Target, a transcription factor zinc-finger domain-containing protein from Ralstonia syzygii subsp. celebesensis (possibly a single domain of it): MDLGLDDQSIELACPKCAHKFNETIGRLKNNPDITCGGCGATIHISADELRKTLEEVERSLEELRRQLRNFSL

Starting binder, a 122-residue nanobody: QVQLQESGGGLVQAGGSLRLSCAASGTISSIGVTGWYRQAPGKERELVASIVSVIILEYADSVKGRFTISRDNAKNTVYLQMNSLKPEDTAVYYCAVRLRSSPPSDRDYAYWGQGTQVTVSS

Backbone model:
Amino acid sequence: MDLGLDDQSIELACPKCAHKFNETIGRLKNNPDITCGGCGATIHISADELRKTLEEVERSLEELRRQLRNFSL
Amino acid sequence: QVQLQESGGGLVQAGGSLRLSCAASGTISSIGVTGWYRQAPGKERELVASIVSVIILEYADSVKGRFTISRDNAKNTVYLQMNSLKPEDTAVYYCAVRLRSSPPSDRDYAYWGQGTQVTVSS
């Protein structure tokens, strides 16, 4: 199911140096190798783990959005 | 089944830094979300930060810019880097996990660590 979240910007933390940076979900789906701007390390996630991770992120972001819609009047 | 062990707490002066660690073992492939929570005496437990793999989901407004959640997938360990600490950050800090599975709910954090004390003196 496509939740329409590909344009959603998400924040990553480098596992080596904890530098924070942003990517869109769509960009991560198309380019799983990310270079940390702080330390130059390459963040590698296997294709299967990236798919599972992005599915969980999309579900979690959609649940948050649903909660905000219901609370915000 | 997942087991969580926190470490890295302690006493620190205001303005200082600490790094908390949450090491996971057991059926770690079942972990979806890992979160750090804190509870100060007389206060409700609150979410501090949450992460899926290397992707940050959320920070409490009170810690944005000062705290960073991160994960080392090779070690199955989630960290909370706490900088510019304030006395109001004093609390027991817990790590917790939500499993990958059917649609999430607001009550599906399935496993919790024992907690680690952070005390920030002025």

The site combined a target strand, around Ile10 to Ala13, with a helix face carrying Thr53, Glu56, Val57 and Ser60. The nanobody's CDR2 paired with the strand and laid hydrophobic side chains against the helix, while Arg98 in CDR3 formed a salt bridge with target Glu56. Numbering is sequential along each chain, not by an antibody scheme.

All structures and binding outcomes here were computed, and none was measured in an assay. Each design added mutations to the baseline, the best nanobody up to that point, and was compared with it.

With p.Ile56Val + p.Glu58Gly, both in CDR2, predicted affinity increased greatly. Val56 kept the backbone hydrogen bond to target Glu11 and the contact with Leu12, but gave up Ala13 and Lys20. Glu58 had only grazed target Leu64, and glycine made no lasting contact. Binder Val54 now reached target Leu12 and Ile45, and binder Tyr59 met target Lys20. Smaller side chains may have let CDR2 settle against the strand, though neither mutation was tested alone. This became the baseline.

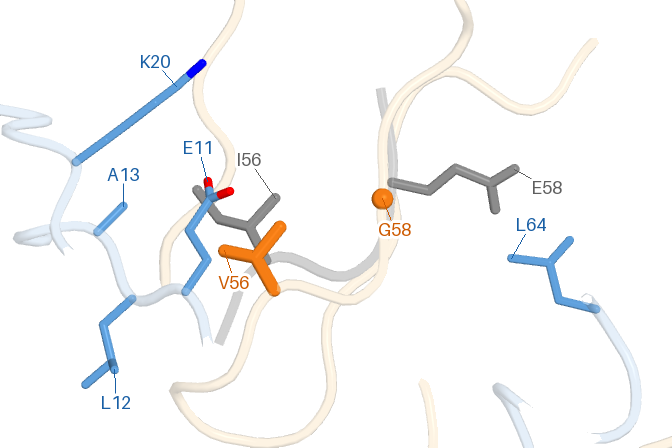
p.Ile56Val + p.Glu58Gly beside target Glu11, Leu12, Ala13, Lys20 and Leu64, with old side chains gray, new ones orange and target residues blue. Throughout, dashed lines are the polar contacts of just the one model drawn; the text counts only contacts that most of the models share.

The CDR2 mutation p.Tyr59Thr was predicted to bind more weakly and was dropped. Tyrosine had rested against target Lys20, whereas threonine held no contact, and the backbone of binder Phe67 also lost its hydrogen bond to that lysine. An aromatic ring can support lysine's long aliphatic stem, and threonine was probably too short to do so.

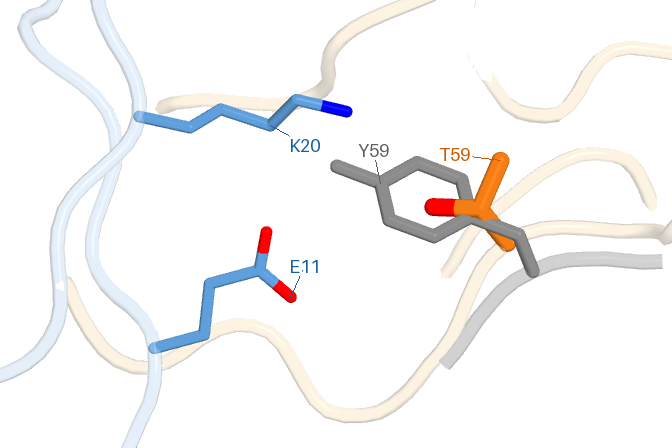
p.Tyr59Thr near target Glu11 and Lys20.

In CDR3, p.Arg100Val decreased predicted affinity sharply. Arginine had donated a hydrogen bond to the backbone of target Lys52, and the variant could not be placed reliably. A short, branched, hydrophobic residue may be ill suited to this charged stretch of helix. The baseline kept Arg100.

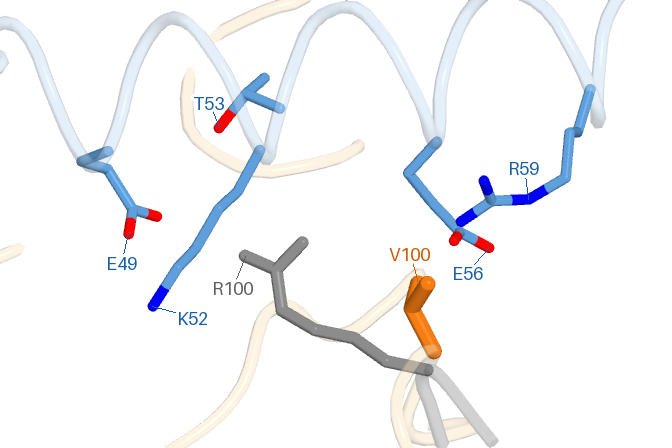
p.Arg100Val laid onto the baseline pose, near target Lys52, Thr53 and Glu56.

The design p.Val56Asn + p.Ser105His was predicted to bind far more weakly and was discarded. Val56 had paired with the target strand at Glu11 and leaned on Leu12, while Ser105 in CDR3 only brushed target Glu63. No dependable complex emerged. A polar amide with less preference for strand geometry could have disturbed the pairing, but the histidine may also have contributed.

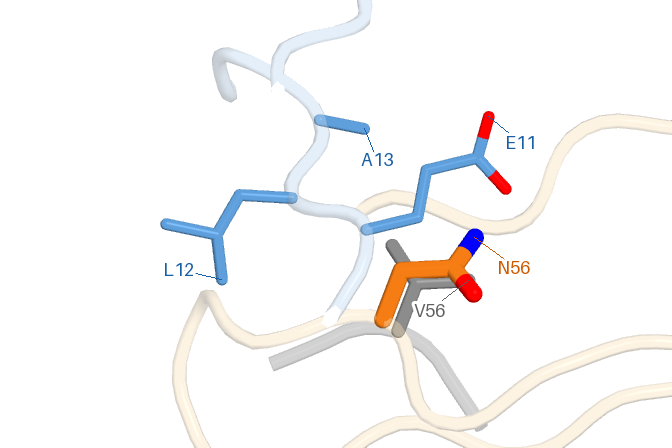
p.Val56Asn beside target Glu11, Leu12 and Ala13.

Predicted affinity increased with p.Pro103Ser, in CDR3. Neither proline nor serine held a contact with the target. The gains lay at the target's C-terminal tail, where Phe71 met binder Ser50, Leu73 met binder Val56, and Ser72 formed a hydrogen bond with binder Lys64. Removing proline may have relaxed the loop, though the contacts do not show how that would affect the tail. Ser103 joined the baseline.

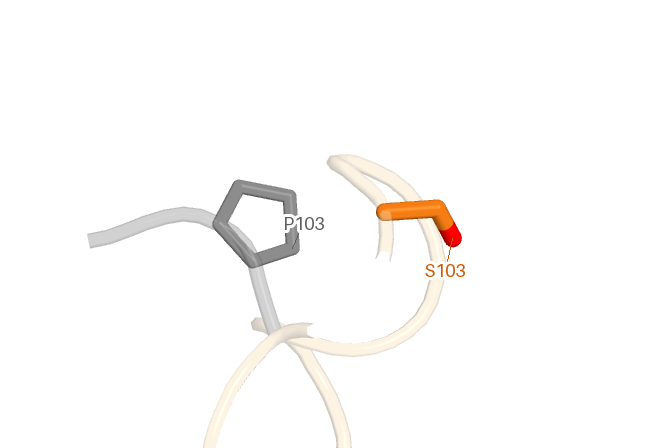
p.Pro103Ser, with the old binder laid onto the new pose and no target residue close enough to draw.

Combining p.Gly32Asn + p.Leu57Asn brought a large decrease in predicted affinity, and neither was kept. In CDR1, Asn32 lost glycine's marginal contact with target Glu56. In CDR2, Leu57 had covered target Val57, Leu61 and Leu64; asparagine retained only Leu61 and formed a hydrogen bond with Ser60. Binder Asp108 also came near the like-charged target Glu63. The new bond probably could not repay the lost hydrophobic cover, although the mutations were not separated.

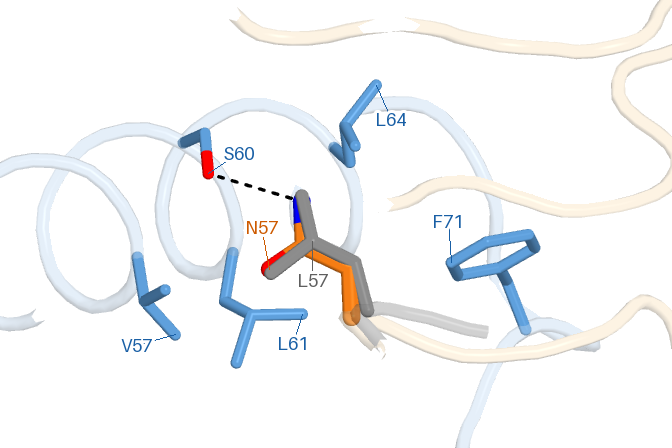
p.Leu57Asn among target Val57, Ser60, Leu61, Leu64 and Phe71.

Predicted affinity was essentially unchanged by p.Arg100Gln, so the baseline stood. Arginine's hydrogen bond and packing with target Lys52 gave way to faint contacts with Glu56 and Arg59. The positive charge and the Lys52 contact thus appeared dispensable. Given the valine result, a flexible polar side chain may be what matters here.

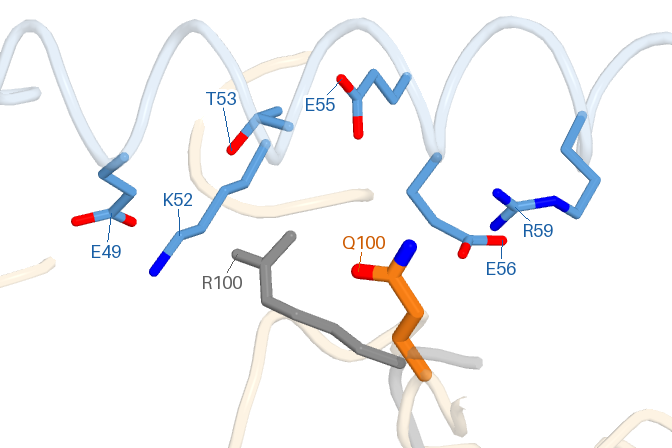
p.Arg100Gln near target Lys52, Glu56 and Arg59.

The CDR2 design p.Val54Tyr was predicted to bind much more weakly and was set aside. Valine had nestled among target Leu12, Ile43 and Ile45, and with tyrosine the binding arrangement became uncertain. This hydrophobic recess probably had too little room for a ring with a polar tip.

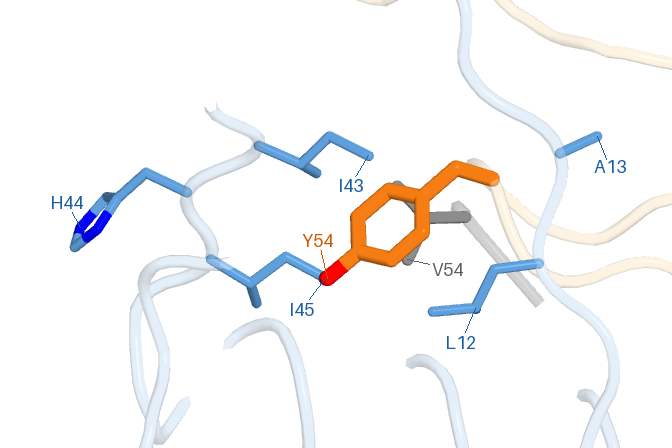
p.Val54Tyr beside target Leu12, Ile43 and Ile45.

With p.Gly32Thr, predicted binding stayed about level and the baseline was retained. Threonine lost the slight touch on target Glu56. Binder Arg100 traded its bond to target Lys52 for a salt bridge with Glu56, but approached the positive Arg59, changes that may have cancelled. Position 32 thus tolerated a side chain, which cast more suspicion on p.Leu57Asn in the earlier pair without proving it responsible.

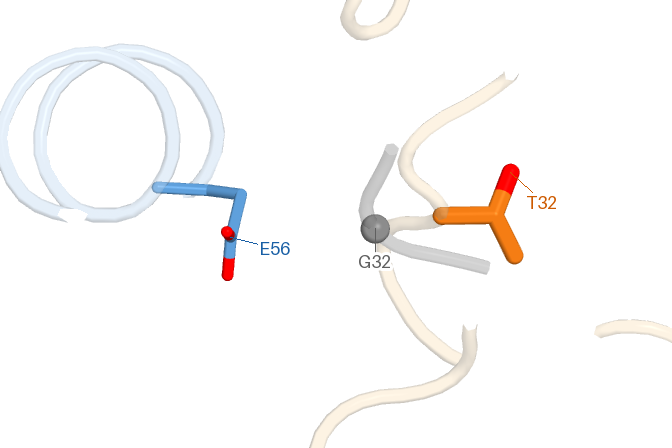
p.Gly32Thr near target Glu56.

Next door in CDR1, p.Val33Asn decreased predicted affinity substantially and was not adopted. Valine had lain against target Glu56, whereas asparagine formed a hydrogen bond with Ser60. Target Leu64, Phe71 and Leu73 lost their contacts with binder Leu57, Ser50 and Val56, respectively. The new polar contact apparently came at the expense of hydrophobic packing farther along the target.

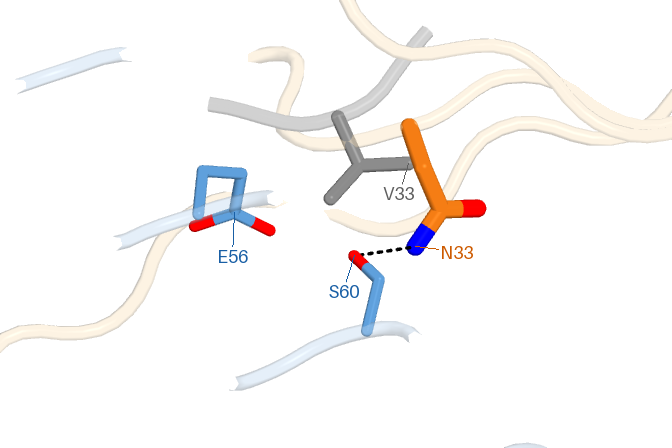
p.Val33Asn beside target Glu56 and Ser60.

The mutation p.Arg107Leu made no appreciable difference to predicted affinity, and the baseline kept arginine. Neither side chain engaged the target consistently, which probably explains why this CDR3 position accepted a switch from charged to hydrophobic.

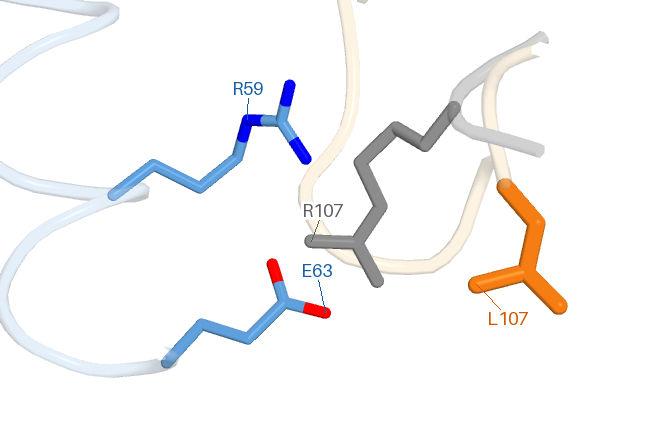
p.Arg107Leu with target Arg59 and Glu63.

For p.Ser50Ile + p.Tyr59Phe, predicted binding was far weaker, and the pair was dropped. In CDR2, Ser50 had touched target Phe71, while Tyr59 lay against target Lys20 and shared a backbone hydrogen bond with Ser72. The variant had no trustworthy placement. Isoleucine may have crowded the tail, or the tyrosine hydroxyl may have mattered; this design could not distinguish the two.

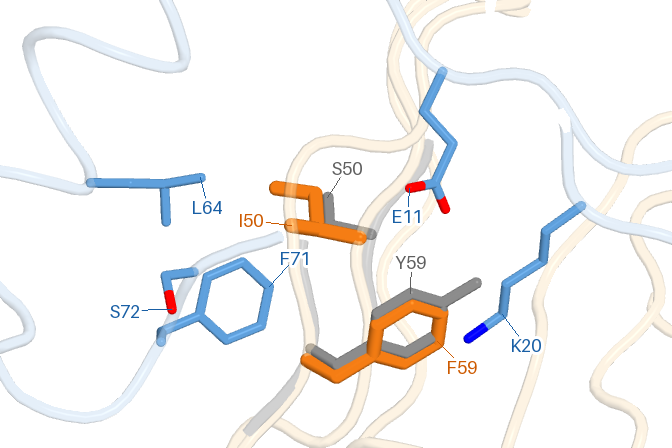
p.Ser50Ile + p.Tyr59Phe laid onto the baseline pose, near target Lys20, Phe71 and Ser72.

Predicted affinity fell steeply with p.Tyr59Lys + p.Leu99Asp, leaving the baseline as it was. No convincing complex was obtained. Lysine removed the ring beside target Lys20 and could have repelled that residue. Leu99 had no lasting target contact, but aspartate might have altered CDR3 or clashed with the helix's acidic residues, so the cause remained open.

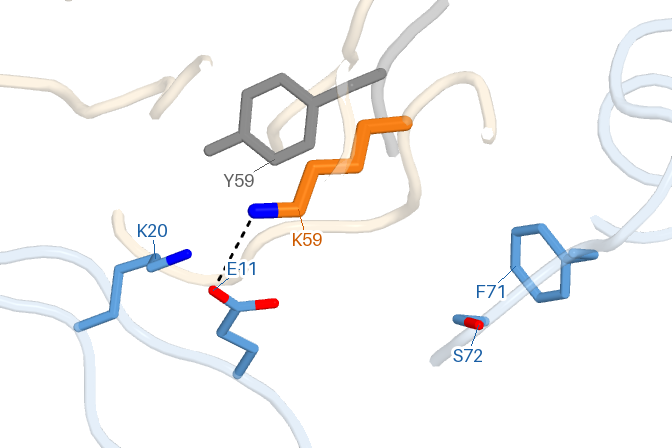
p.Tyr59Lys near target Glu11, Lys20, Phe71 and Ser72.

The design p.Gly58Asn was predicted to bind much more weakly and was not kept. Glycine had lightly touched target Phe71, Ser72 and Leu73, while asparagine merely skimmed Leu64. Target Phe71 lost binder Leu47 and Ser50, and target Leu73 lost binder Val56. Glycine's value probably lay in leaving room for the tail, consistent with the earlier gain from the pair that removed Glu58.

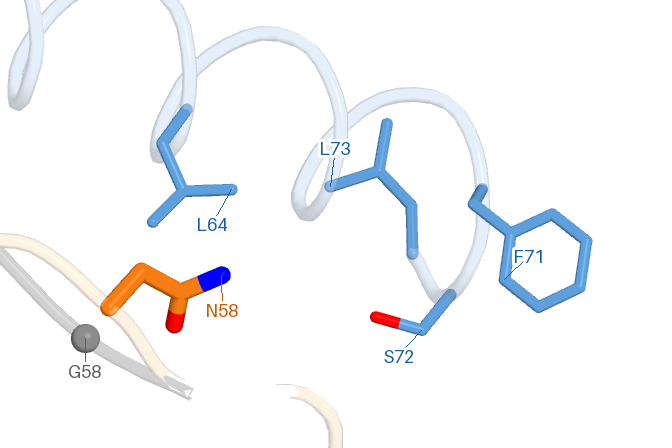
p.Gly58Asn near target Leu64, Phe71, Ser72 and Leu73.

A large decrease in predicted affinity followed p.Ile55Tyr + p.Leu99Tyr, and both were discarded. Ile55 in CDR2 had bridged target Ile10 on the strand and Thr53 and Val57 on the helix, whereas Leu99 made no regular contact. The variant's position on the target was unresolved. Tyrosine may have overfilled the space between strand and helix, though an effect from position 99 could not be excluded.

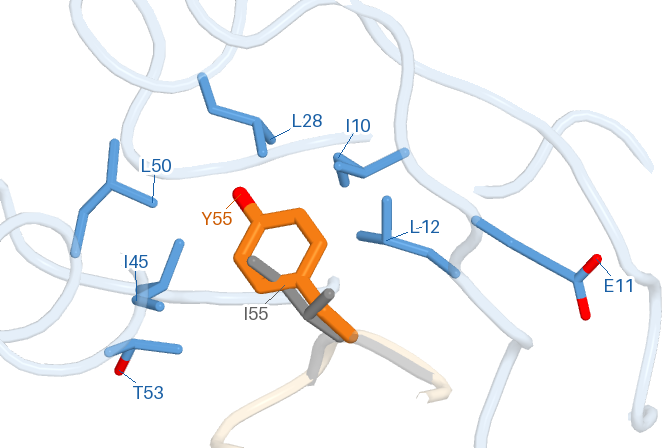
p.Ile55Tyr laid onto the baseline pose, near target Ile10, Leu12, Leu50 and Thr53.

With p.Val52Pro + p.Ile55Leu, the nanobody was predicted to bind far more weakly, so the baseline stayed. Val52 had sat on target Thr53, Glu56 and Val57, next to Ile55, and the variant gave no credible binding mode. Proline removes a backbone hydrogen-bond donor and could have distorted CDR2, while leucine branches differently from isoleucine and may have fitted less well. Either could account for the loss.

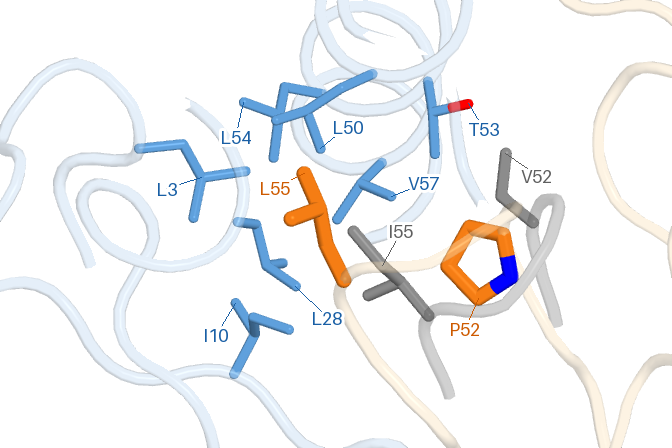
p.Val52Pro + p.Ile55Leu laid onto the baseline pose, near target Ile10, Thr53 and Val57.

On its own, p.Tyr59Ile decreased predicted affinity greatly and was not carried forward. The variant lacked a reliable placement in which to check the former contacts with target Lys20 and Ser72. Together with the threonine result, this suggested that a branched side chain, even a hydrophobic one, could not replace tyrosine's long, flat ring.

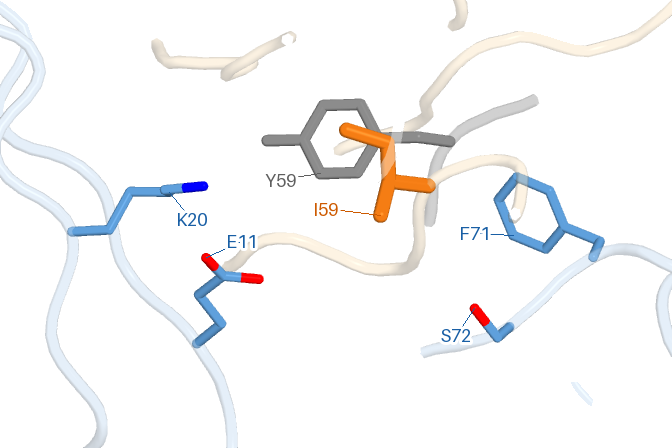
p.Tyr59Ile near target Glu11, Lys20, Phe71 and Ser72.

The best design overall carried p.Ile56Val + p.Glu58Gly + p.Pro103Ser. It was predicted to bind far more tightly than the starting nanobody, with a confidently modelled interface.

Final sequence: QVQLQESGGGLVQAGGSLRLSCAASGTISSIGVTGWYRQAPGKERELVASIVSVIVLGYADSVKGRFTISRDNAKNTVYLQMNSLKPEDTAVYYCAVRLRSSSPSDRDYAYWGQGTQVTVSS

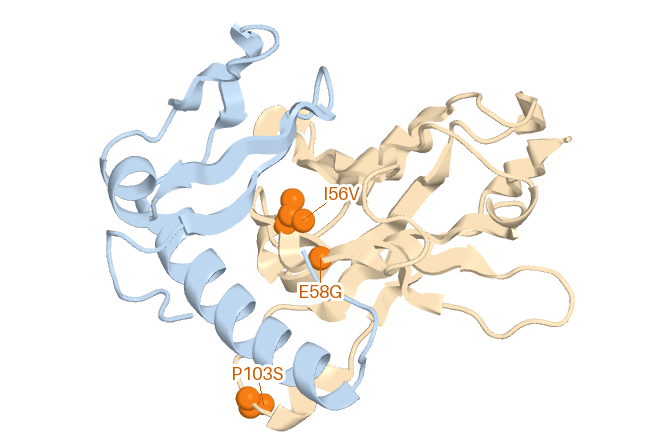
The whole final complex, with the target pale blue, the binder pale orange and side chains that differ from the start as orange spheres.

Against this target, the predictions favor a compact, hydrophobic CDR2 spanning strand and helix. Binder Val54 fits among target Leu12, Ile43 and Ile45, and binder Val56 pairs its backbone with target Glu11. Binder Val33, Val52, Ile55 and Leu57 cover the helix from target Thr53 to Leu64, although the last three were only changed in pairs. The predictions also favor Tyr59 against target Lys20, and Gly58 leaving space for the target's tail to lie across binder Leu47, Ser50 and Lys64.

Outside this core, the predictions favor serine over proline at binder position 103, accept arginine or glutamine at 100, and tolerate threonine at 32 and leucine at 107. They argue against a large ring at 54, a side chain at 58, replacing Tyr59, valine at 100, and trading hydrophobic packing at 33 or, less certainly, 57 for a hydrogen bond to target Ser60.